# Editing a nanobody against a Rosistilla BON domain protein

The target is a BON domain protein from Rosistilla.

Target sequence: MITETFATQIDNEPLQIRVDSVIRQHPHLRGMGIRPHAEGQNVVLSGTVRSYFIKQMAQEAVRSVPGADRVDNQIEVHW

Starting nanobody, numbered sequentially along the chain: QVQLQESGGGLVQAGGSLRLSCAASGTTDIVLEMGWYRQAPGKEREFVATINLVGDTDYADSVKGRFTISRDNAKNTVYLQMNSLKPEDTAVYYCAVIVKLRPPQMYWGQGTQVTVSS

Computed backbone of the complex, before any changes:
């Protein structure tokens, strides 16, 4: 537990890079202004989208990334 | 407790049509959005279509022009008219709704199979 937490904090760039890539490569999320931020094993999602379904889809995509244990979805929905 | 009842799936030949329905019950809260996801074998679940309370819609690029989403607010029911079906549309189709709780909550149906044969 403590070793995994420490390693995750030291190596946050790999998780950040991987969640950025997932969002950028996703056919329905790319170009939507969704910004993931990794901190330890947590990912905070921010941005503005037009639909709650896009907000949920972003959460599901990031939750599929190894090392993303918790997702704090702060994306705002404005039609 | 929110309950979603899906119907309308089945087997159809390519070029054919199907109409999916999903009725939401068990809530007195506003249903902000209703929509459809799908999951094909060996693939992750993907967004298909959504419709908000006032009738604005959005679609995945792969279904634009072929699928039409609509809703009946009096019945809390969402529909998906699927025309010009292709084998690539084969998937389990899941209804989803967003209920205006604090914060808003997403609920899922059990899924209905759509199979499009060549």
């Amino acid at each position: 537990m403590i070793t995994e937490t420490f390693a995750t904090q030291i190596d946050n760039e790999p998780l950040q890079i991987r969640v950025d890539s997932v969002i950028r490569q996703h056919p329905h999320l790319r170009g939507m202004g969704i910004r993931p931020h990794a901190e330890g094993q947590n990912v905070v999602l921010s941005g503005t989208v037009r639909s709650y379904f896009i907000k949920q889809m972003a959460q599901e995509a990031v939750r599929s990334v190894p090392g993303a244990d918790r997702v704090d979805n702060q994306i705002e929905v404005h039609w | 407790q929110v309950q979603l009842q899906e119907s309308g799936g089945g087997l159809v030949q390519a070029g054919g049509s199907l109409r999916l329905s999903c009725a939401a019950s068990g809530t007195t809260d506003i249903v902000l959005e209703m929509g459809w996801y799908r999951q094909a074998p060996g693939k992750e679940r993907e967004f298909v279509a959504t419709i908000n309370l006032v009738g604005d819609t959005d679609y995945a690029d792969s279904v634009k022009g072929r699928f039409t989403i609509s809703r009946d607010n009096a019945k809390n029911t969402v529909y998906l008219q699927m025309n010009s079906l292709k084998p690539e549309d084969t998937a389990v189709y899941y209804c989803a709704v967003i209920v205006k709780l604090r914060p808003p909550q997403m609920y899922w149906g059990q899924g209905t199979q759509v199979t499009v044969s060549s």

All structures and effects described here are computed predictions, not measurements, and real binding may differ.

## Gly35Leu

Binder Gly35, in CDR1, only grazes target Phe53. Is predicted binding increased, decreased or unchanged by Gly35Leu?

Result: Greatly decreased. The model finds no reliable way to place this design on the target. Glycine has no side chain, so leucine probably fills space needed by target Phe53 or by nearby binder residues. The starting design remains the baseline.

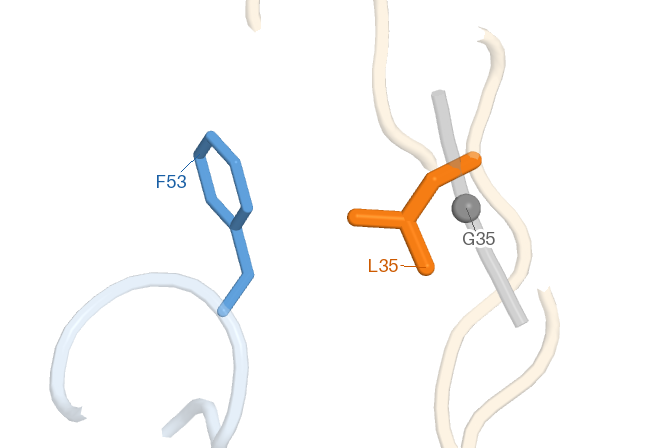
Gly35Leu beside target Phe53, with the old residue in gray, the new one in orange and the target in blue. These views use one predicted model apiece and draw its polar contacts as dashes; the text goes by what most predictions agree on, which may be fewer bonds.

## Glu33Ser

Binder Glu33, in CDR1, hydrogen-bonds to target Ser51 and the backbone of target Tyr52, and rests against both residues as well as target Phe53 and Trp79. How does Glu33Ser change predicted affinity?

Result: It probably lowers it sharply. No dependable complex is predicted. Serine can form hydrogen bonds, but it is likely too short to reach glutamate's partners. The edit is dropped.

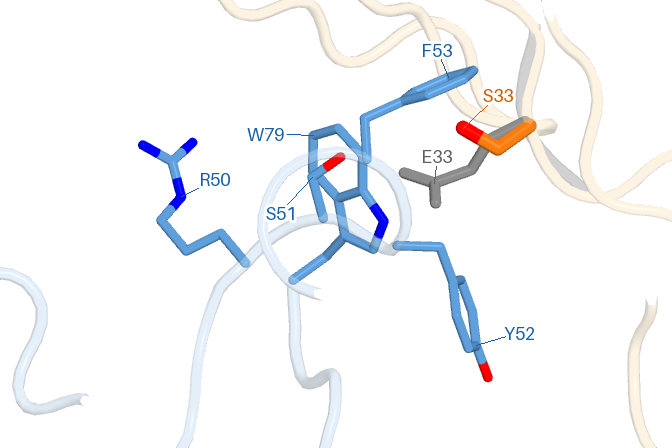
Glu33Ser laid onto the baseline pose, with target Arg50, Ser51, Tyr52, Phe53 and Trp79.

## Glu33Ala

This design trims the same binder glutamate, which spans target Ser51 to Phe53 and Trp79, to a methyl group. How is Glu33Ala expected to change binding?

Result: It severely erodes predicted binding. The binder's placement again becomes uncertain. Alanine offers no side-chain hydrogen bonds and little surface, so it plausibly gives up both of glutamate's roles. The baseline stands.

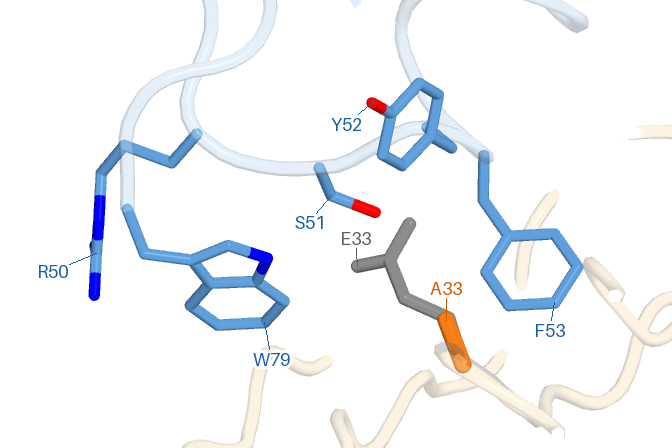
Glu33Ala overlaid on the baseline pose, among target Arg50, Ser51, Tyr52, Phe53 and Trp79.

## Lys100Glu

Binder Lys100 lies in CDR3 and has no consistent contact with the target. Plainly, does the charge reversal Lys100Glu help or harm modelled binding?

Result: Neither, really. Glutamate finds no regular partner either, which suggests that charge matters little this far from the contact surface. The baseline keeps lysine.

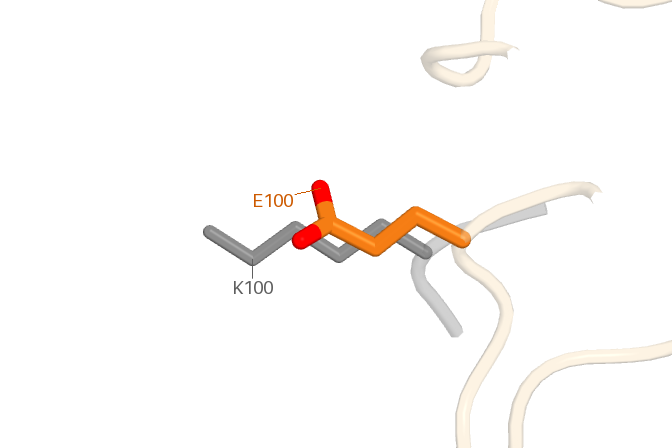
Lys100Glu, with no target residue near enough to be drawn.

## Thr50Ser

Binder Thr50, in CDR2, lies against target Phe53 and Trp79. Does Thr50Ser, which removes a methyl group, raise predicted binding?

Result: It doesn't; predicted binding is about flat. Serine keeps the contact with target Phe53 but loses Trp79. Binder Glu33 also loses its contact with target Trp79 and its hydrogen bond to target Ser51, while binder Leu32 and Leu53 now meet the tryptophan. These shifts may offset one another, and they suggest that the Ser51 bond alone does not explain the need for glutamate. Threonine stays.

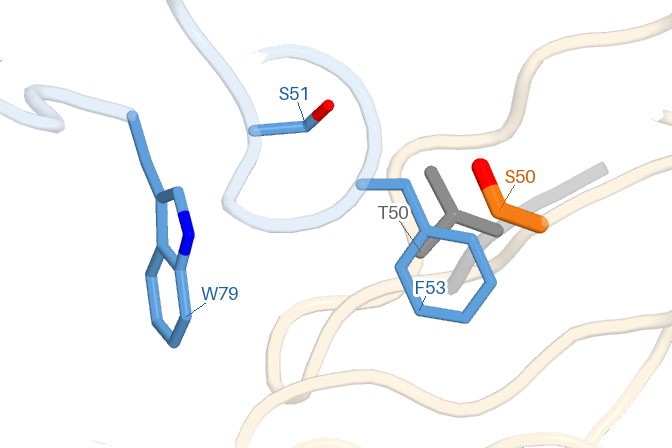
Thr50Ser with target Ser51, Phe53 and Trp79.

## Pro104Leu

Binder Pro104, in CDR3, sits against target Tyr52. Does predicted binding survive Pro104Leu intact?

Result: Yes, and it improves in the model. Leucine still touches target Tyr52, and its backbone now hydrogen-bonds to target Gln56. Elsewhere, binder Asp58 gains a salt bridge with target Arg50. Proline restricts the backbone and lacks an amide hydrogen, so replacing it may allow the new hydrogen bond while leucine maintains a nonpolar contact with the ring. This design becomes the baseline.

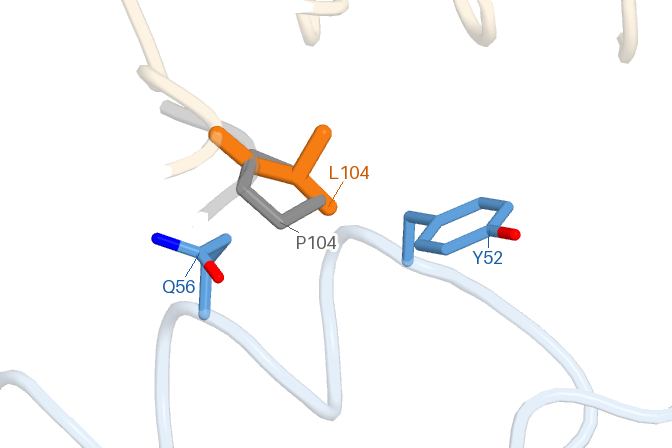
Pro104Leu with target Tyr52 and Gln56, the earlier binder laid onto the new pose.

## Ile98Phe

Binder Ile98, in CDR3, nestles against target Tyr52, Phe53 and Gln56. Does Ile98Phe leave computed binding increased, decreased or unchanged?

Result: Decreased. Phenylalanine touches both target rings but loses Gln56, and the binder shifts. Binder Tyr37 and Glu44 lose their contacts with target His28 and Pro27, respectively, and binder Arg45 loses its backbone hydrogen bond to that histidine. New contacts from binder Leu32, Tyr37 and Phe47 to target Trp79, Phe53 and His28, respectively, apparently fail to compensate. The ring is probably too bulky for the original fit, and isoleucine stays.

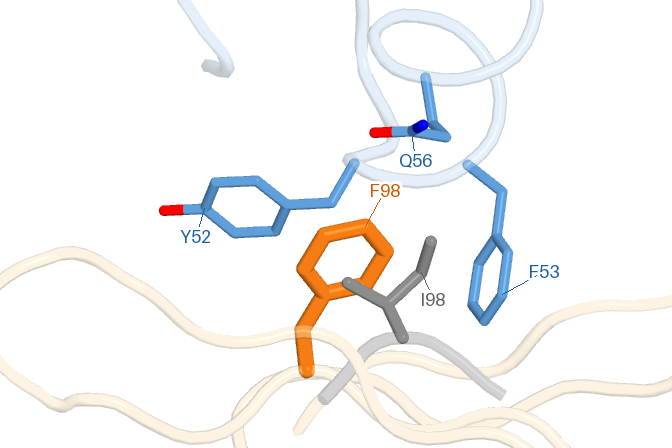
Ile98Phe with target Tyr52, Phe53 and Gln56.

## Glu33Leu

Binder Glu33 combines hydrogen bonds to target Ser51 and the Tyr52 backbone with contacts on the nearby aromatic residues. How does Glu33Leu, which brings similar bulk without polarity, change expected affinity?

Result: It probably lowers it a great deal. The model cannot settle on a bound arrangement. Taken with serine and alanine, this suggests that the site needs both reach and a polar tip that accepts hydrogen bonds. The edit is discarded.

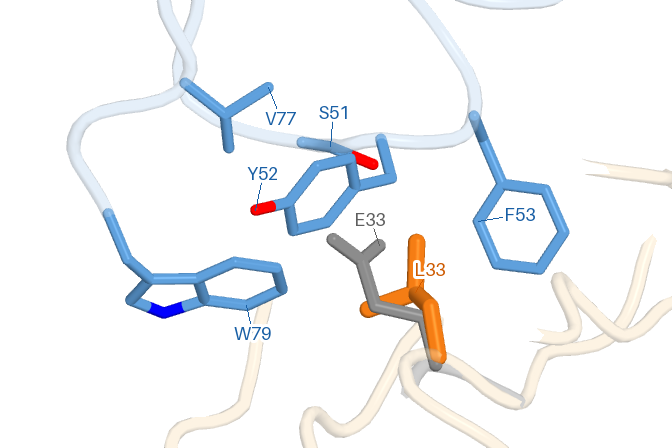
Glu33Leu laid onto the baseline pose, with target Ser51, Tyr52, Phe53, Val77 and Trp79.

## Met106Ser

Binder Met106, in CDR3, lies across target Phe53, Gln56 and Met57. Briefly, what does Met106Ser do to predicted binding?

Result: It leaves it about as is. Serine makes no lasting target contact, and binder Thr50 also loses touch with target Phe53. The contacts do not explain why these losses cost so little. The baseline keeps methionine.

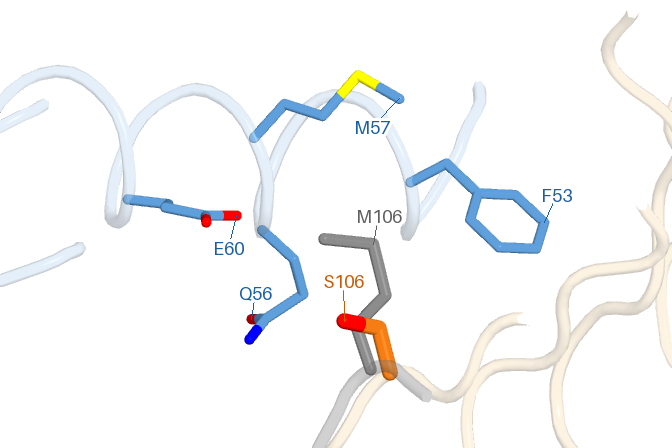
Met106Ser with target Phe53, Gln56, Met57 and Glu60.

## Met34Lys

Binder Met34, in CDR1, makes only glancing contact with target Phe53. Is Met34Lys predicted to help or harm binding?

Result: Neither, really. Lysine's contact is just as faint, although binder Tyr37 now reaches target Phe53. This position usually points into the nanobody fold, which may explain its small role at the interface, but a buried charge could still hurt folding. The edit is not kept.

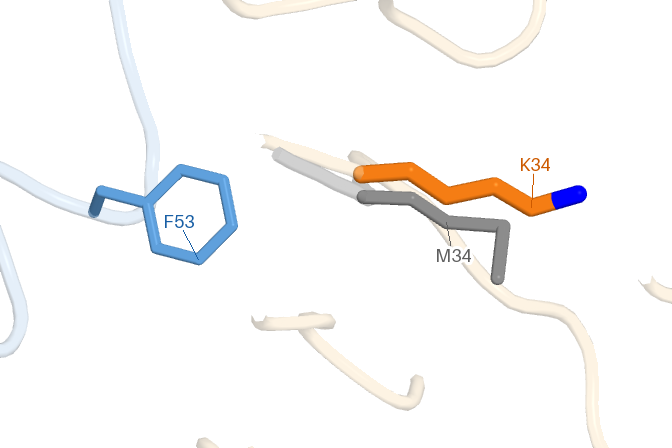
Met34Lys near target Phe53.

## Val54Arg

Binder Val54, in CDR2, has no regular partner on the target. Does Val54Arg raise modelled binding?

Result: It does. Arginine only brushes target Trp79, so the contacts offer little explanation. Arginine can interact favorably with aromatic rings, but it may simply suit this loop better than the beta-branched, nonpolar valine. Val54Arg joins Pro104Leu in the baseline.

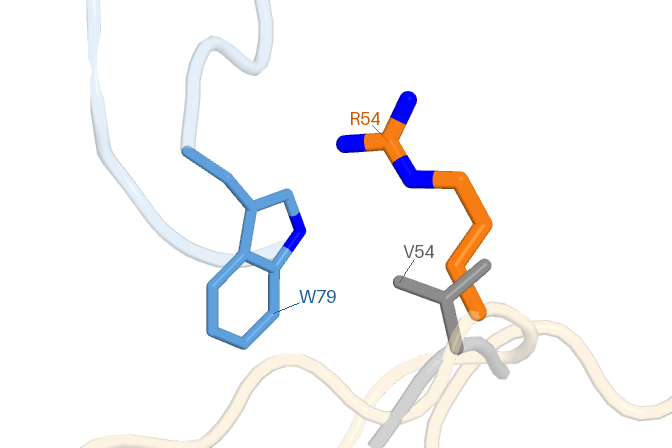
Val54Arg near target Trp79.

## Leu104Asp

Binder Leu104 leans on target Tyr52 and hydrogen-bonds through its backbone to target Gln56. Does expected binding come through Leu104Asp intact?

Result: No, it is predicted to weaken. The backbone bond persists, but the Tyr52 contact disappears and the binder moves. Binder Glu33 loses its bond to target Ser51 and its contact with Trp79, bonding instead to the target's Phe53 backbone. Binder Leu32 picks up target Trp79, and binder Phe47 replaces Tyr37 against target His28. The backbone bond alone thus seems insufficient, and a nonpolar side chain probably helps hold the pose. Leucine stays.

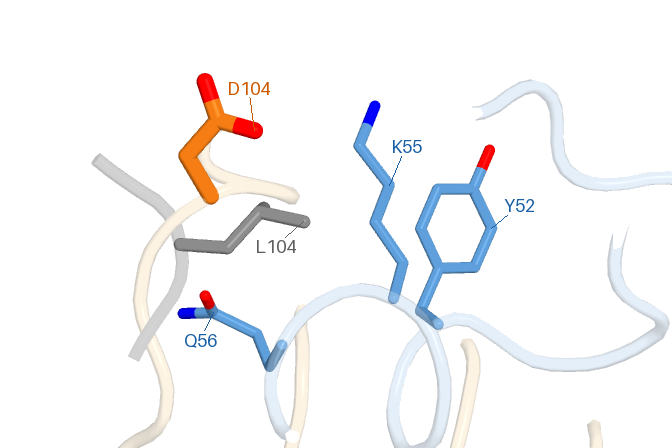
Leu104Asp with target Tyr52, Lys55 and Gln56.

## Asn52Asp

Binder Asn52, in CDR2, rests on target Trp79. Is predicted binding increased, decreased or unchanged by Asn52Asp, which keeps the shape and adds a negative charge?

Result: Decreased. Aspartate still touches target Trp79, so no lost contact accounts for the drop. A carboxylate is harder to pull out of water than an amide, and it may also be repelled by the end of the target chain, which falls at Trp79 in this sequence. The baseline is unchanged.

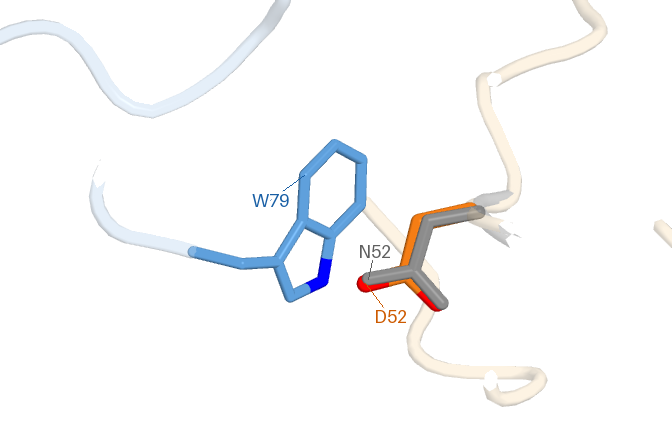
Asn52Asp beside target Trp79.

## Asp58Lys

Binder Asp58, in CDR2, forms a salt bridge with target Arg50. How does Asp58Lys change computed affinity?

Result: It probably raises it. Lysine lies along target Trp79 and hydrogen-bonds to its backbone, while binder Leu104 gains a contact with target Lys55. The salt bridge is gone and like charges now sit close together, but the longer side chain's hold on the tryptophan appears to outweigh that cost. The baseline now carries Pro104Leu, Val54Arg and Asp58Lys.

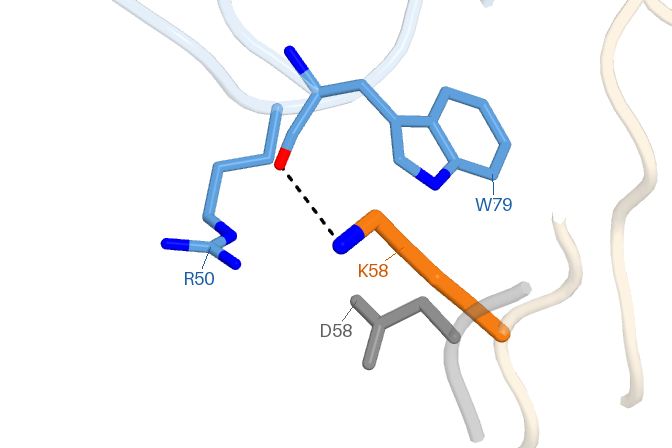
Asp58Lys with target Arg50 and Trp79.

## Ile98Glu

Binder Ile98 presents a nonpolar surface to target Tyr52, Phe53 and Gln56. In short, how is Ile98Glu expected to affect binding?

Result: It badly erodes predicted binding. No trustworthy bound structure emerges. Glutamate would probably bury an unpaired charge against the target's aromatic rings. Together with the phenylalanine design, this suggests that both shape and nonpolar character matter here. Isoleucine stays.

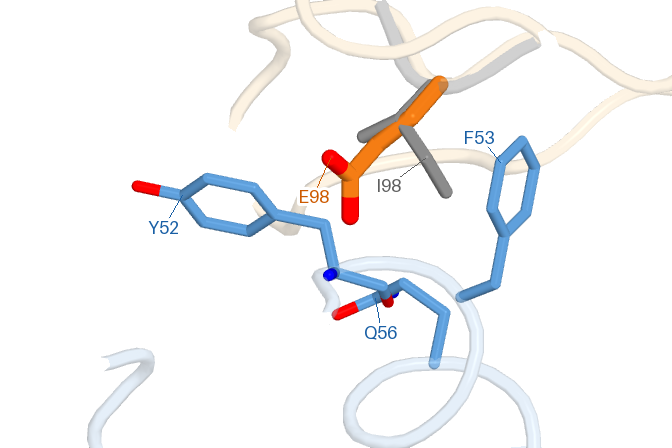
Ile98Glu overlaid on the baseline pose, with target Tyr52, Phe53 and Gln56.

## Leu32Ser

Binder Leu32, in CDR1, presses against target Tyr52. Put plainly, does Leu32Ser help or harm predicted binding?

Result: It harms it. Serine scarcely reaches the tyrosine. Binder Tyr37 also loses target Phe53, and binder Leu104 loses target Lys55. Leucine's nonpolar bulk likely covers the tyrosine ring and steadies the surrounding fit. The edit is dropped.

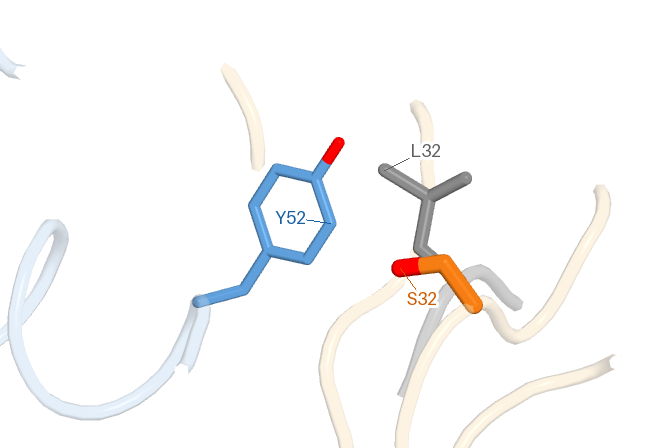
Leu32Ser beside target Tyr52.

## Glu33Ala on the current baseline

With Pro104Leu, Val54Arg and Asp58Lys in place, binder Glu33 still hydrogen-bonds to target Ser51 and the Tyr52 backbone, and touches target Ser51, Phe53 and Trp79. Does Glu33Ala raise predicted binding in this setting?

Result: It doesn't; it lowers it drastically. As before, the model gives no convincing complex. The gains made elsewhere apparently cannot stand in for this anchor, and the baseline keeps glutamate.

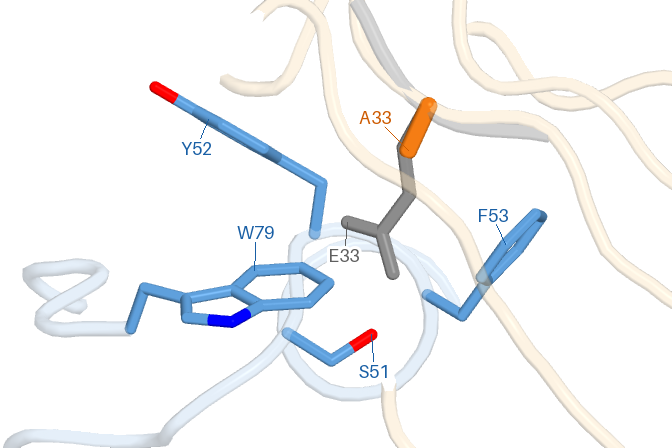
Glu33Ala laid onto the baseline pose, with target Ser51, Tyr52, Phe53 and Trp79.

## Arg54Lys

Binder Arg54, in CDR2, just skims target Trp79. Does modelled binding survive Arg54Lys, which keeps the positive charge?

Result: Yes, essentially intact. Lysine has no persistent target contact, so arginine's light touch on the tryptophan seems to contribute little. The baseline keeps arginine.

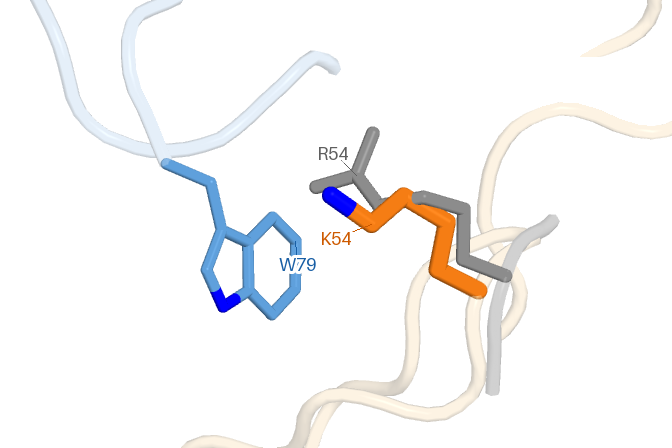
Arg54Lys near target Trp79.

## Arg54Tyr

This design replaces binder Arg54, at the fringe of target Trp79, with a neutral aromatic residue. Is expected binding increased, decreased or unchanged by Arg54Tyr?

Result: About unchanged. Tyrosine likewise makes no stable target contact. Since arginine, lysine and tyrosine fare alike, the earlier gain may owe more to removing valine than to adding positive charge. The baseline stands.

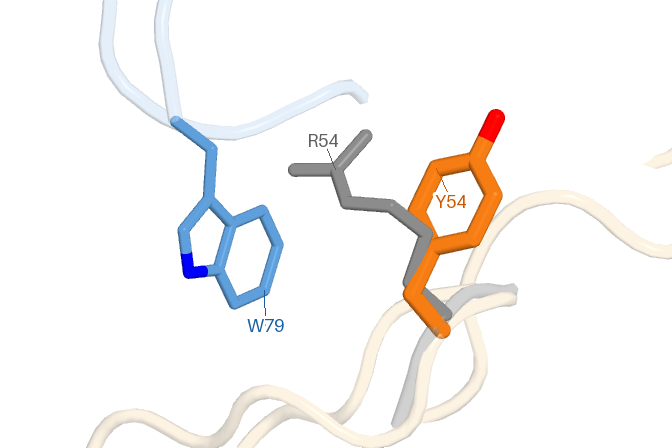
Arg54Tyr near target Trp79.

## The best design

The best design carries Val54Arg, Asp58Lys and Pro104Leu. It is predicted to bind far better than the starting nanobody, and its interface is modelled with confidence.

Final sequence: QVQLQESGGGLVQAGGSLRLSCAASGTTDIVLEMGWYRQAPGKEREFVATINLRGDTKYADSVKGRFTISRDNAKNTVYLQMNSLKPEDTAVYYCAVIVKLRPLQMYWGQGTQVTVSS

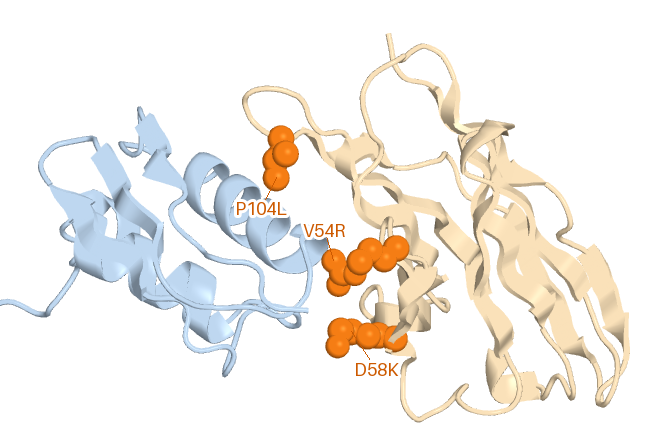
The whole final complex, with the target in pale blue, the binder in pale orange and the side chains that differ from the start as orange spheres.

## What does this target want from a binder?

The predictions favor a close fit around the target's aromatic Tyr52, Phe53 and Trp79, with a polar anchor among them. That anchor is binder Glu33, which reaches target Ser51 and the Tyr52 backbone and which serine, alanine and leucine all fail to replace. Around it, the model prefers aliphatic side chains at binder positions 32, 98 and 104, all against target Tyr52, and glycine over leucine at position 35. Binder Leu104 also supplies a backbone hydrogen bond to target Gln56.

Near target Trp79, the predictions favor neutral asparagine at binder position 52 and lysine at 58 over aspartate at either, even at the price of a salt bridge. Binder position 54 accepts arginine, lysine or tyrosine, and the edits tried at 34, 50, 100 and 106 make little difference. The binder's framework residues Tyr37, Glu44, Arg45 and Trp108 extend the modelled interface over target Pro27, His28 and Met57, though no edit tests them directly.

The predictions argue against adding bulk at binder positions 35 and 98, shrinking Leu32 to serine, giving up Glu33, or placing a negative charge at 52, 98 or 104.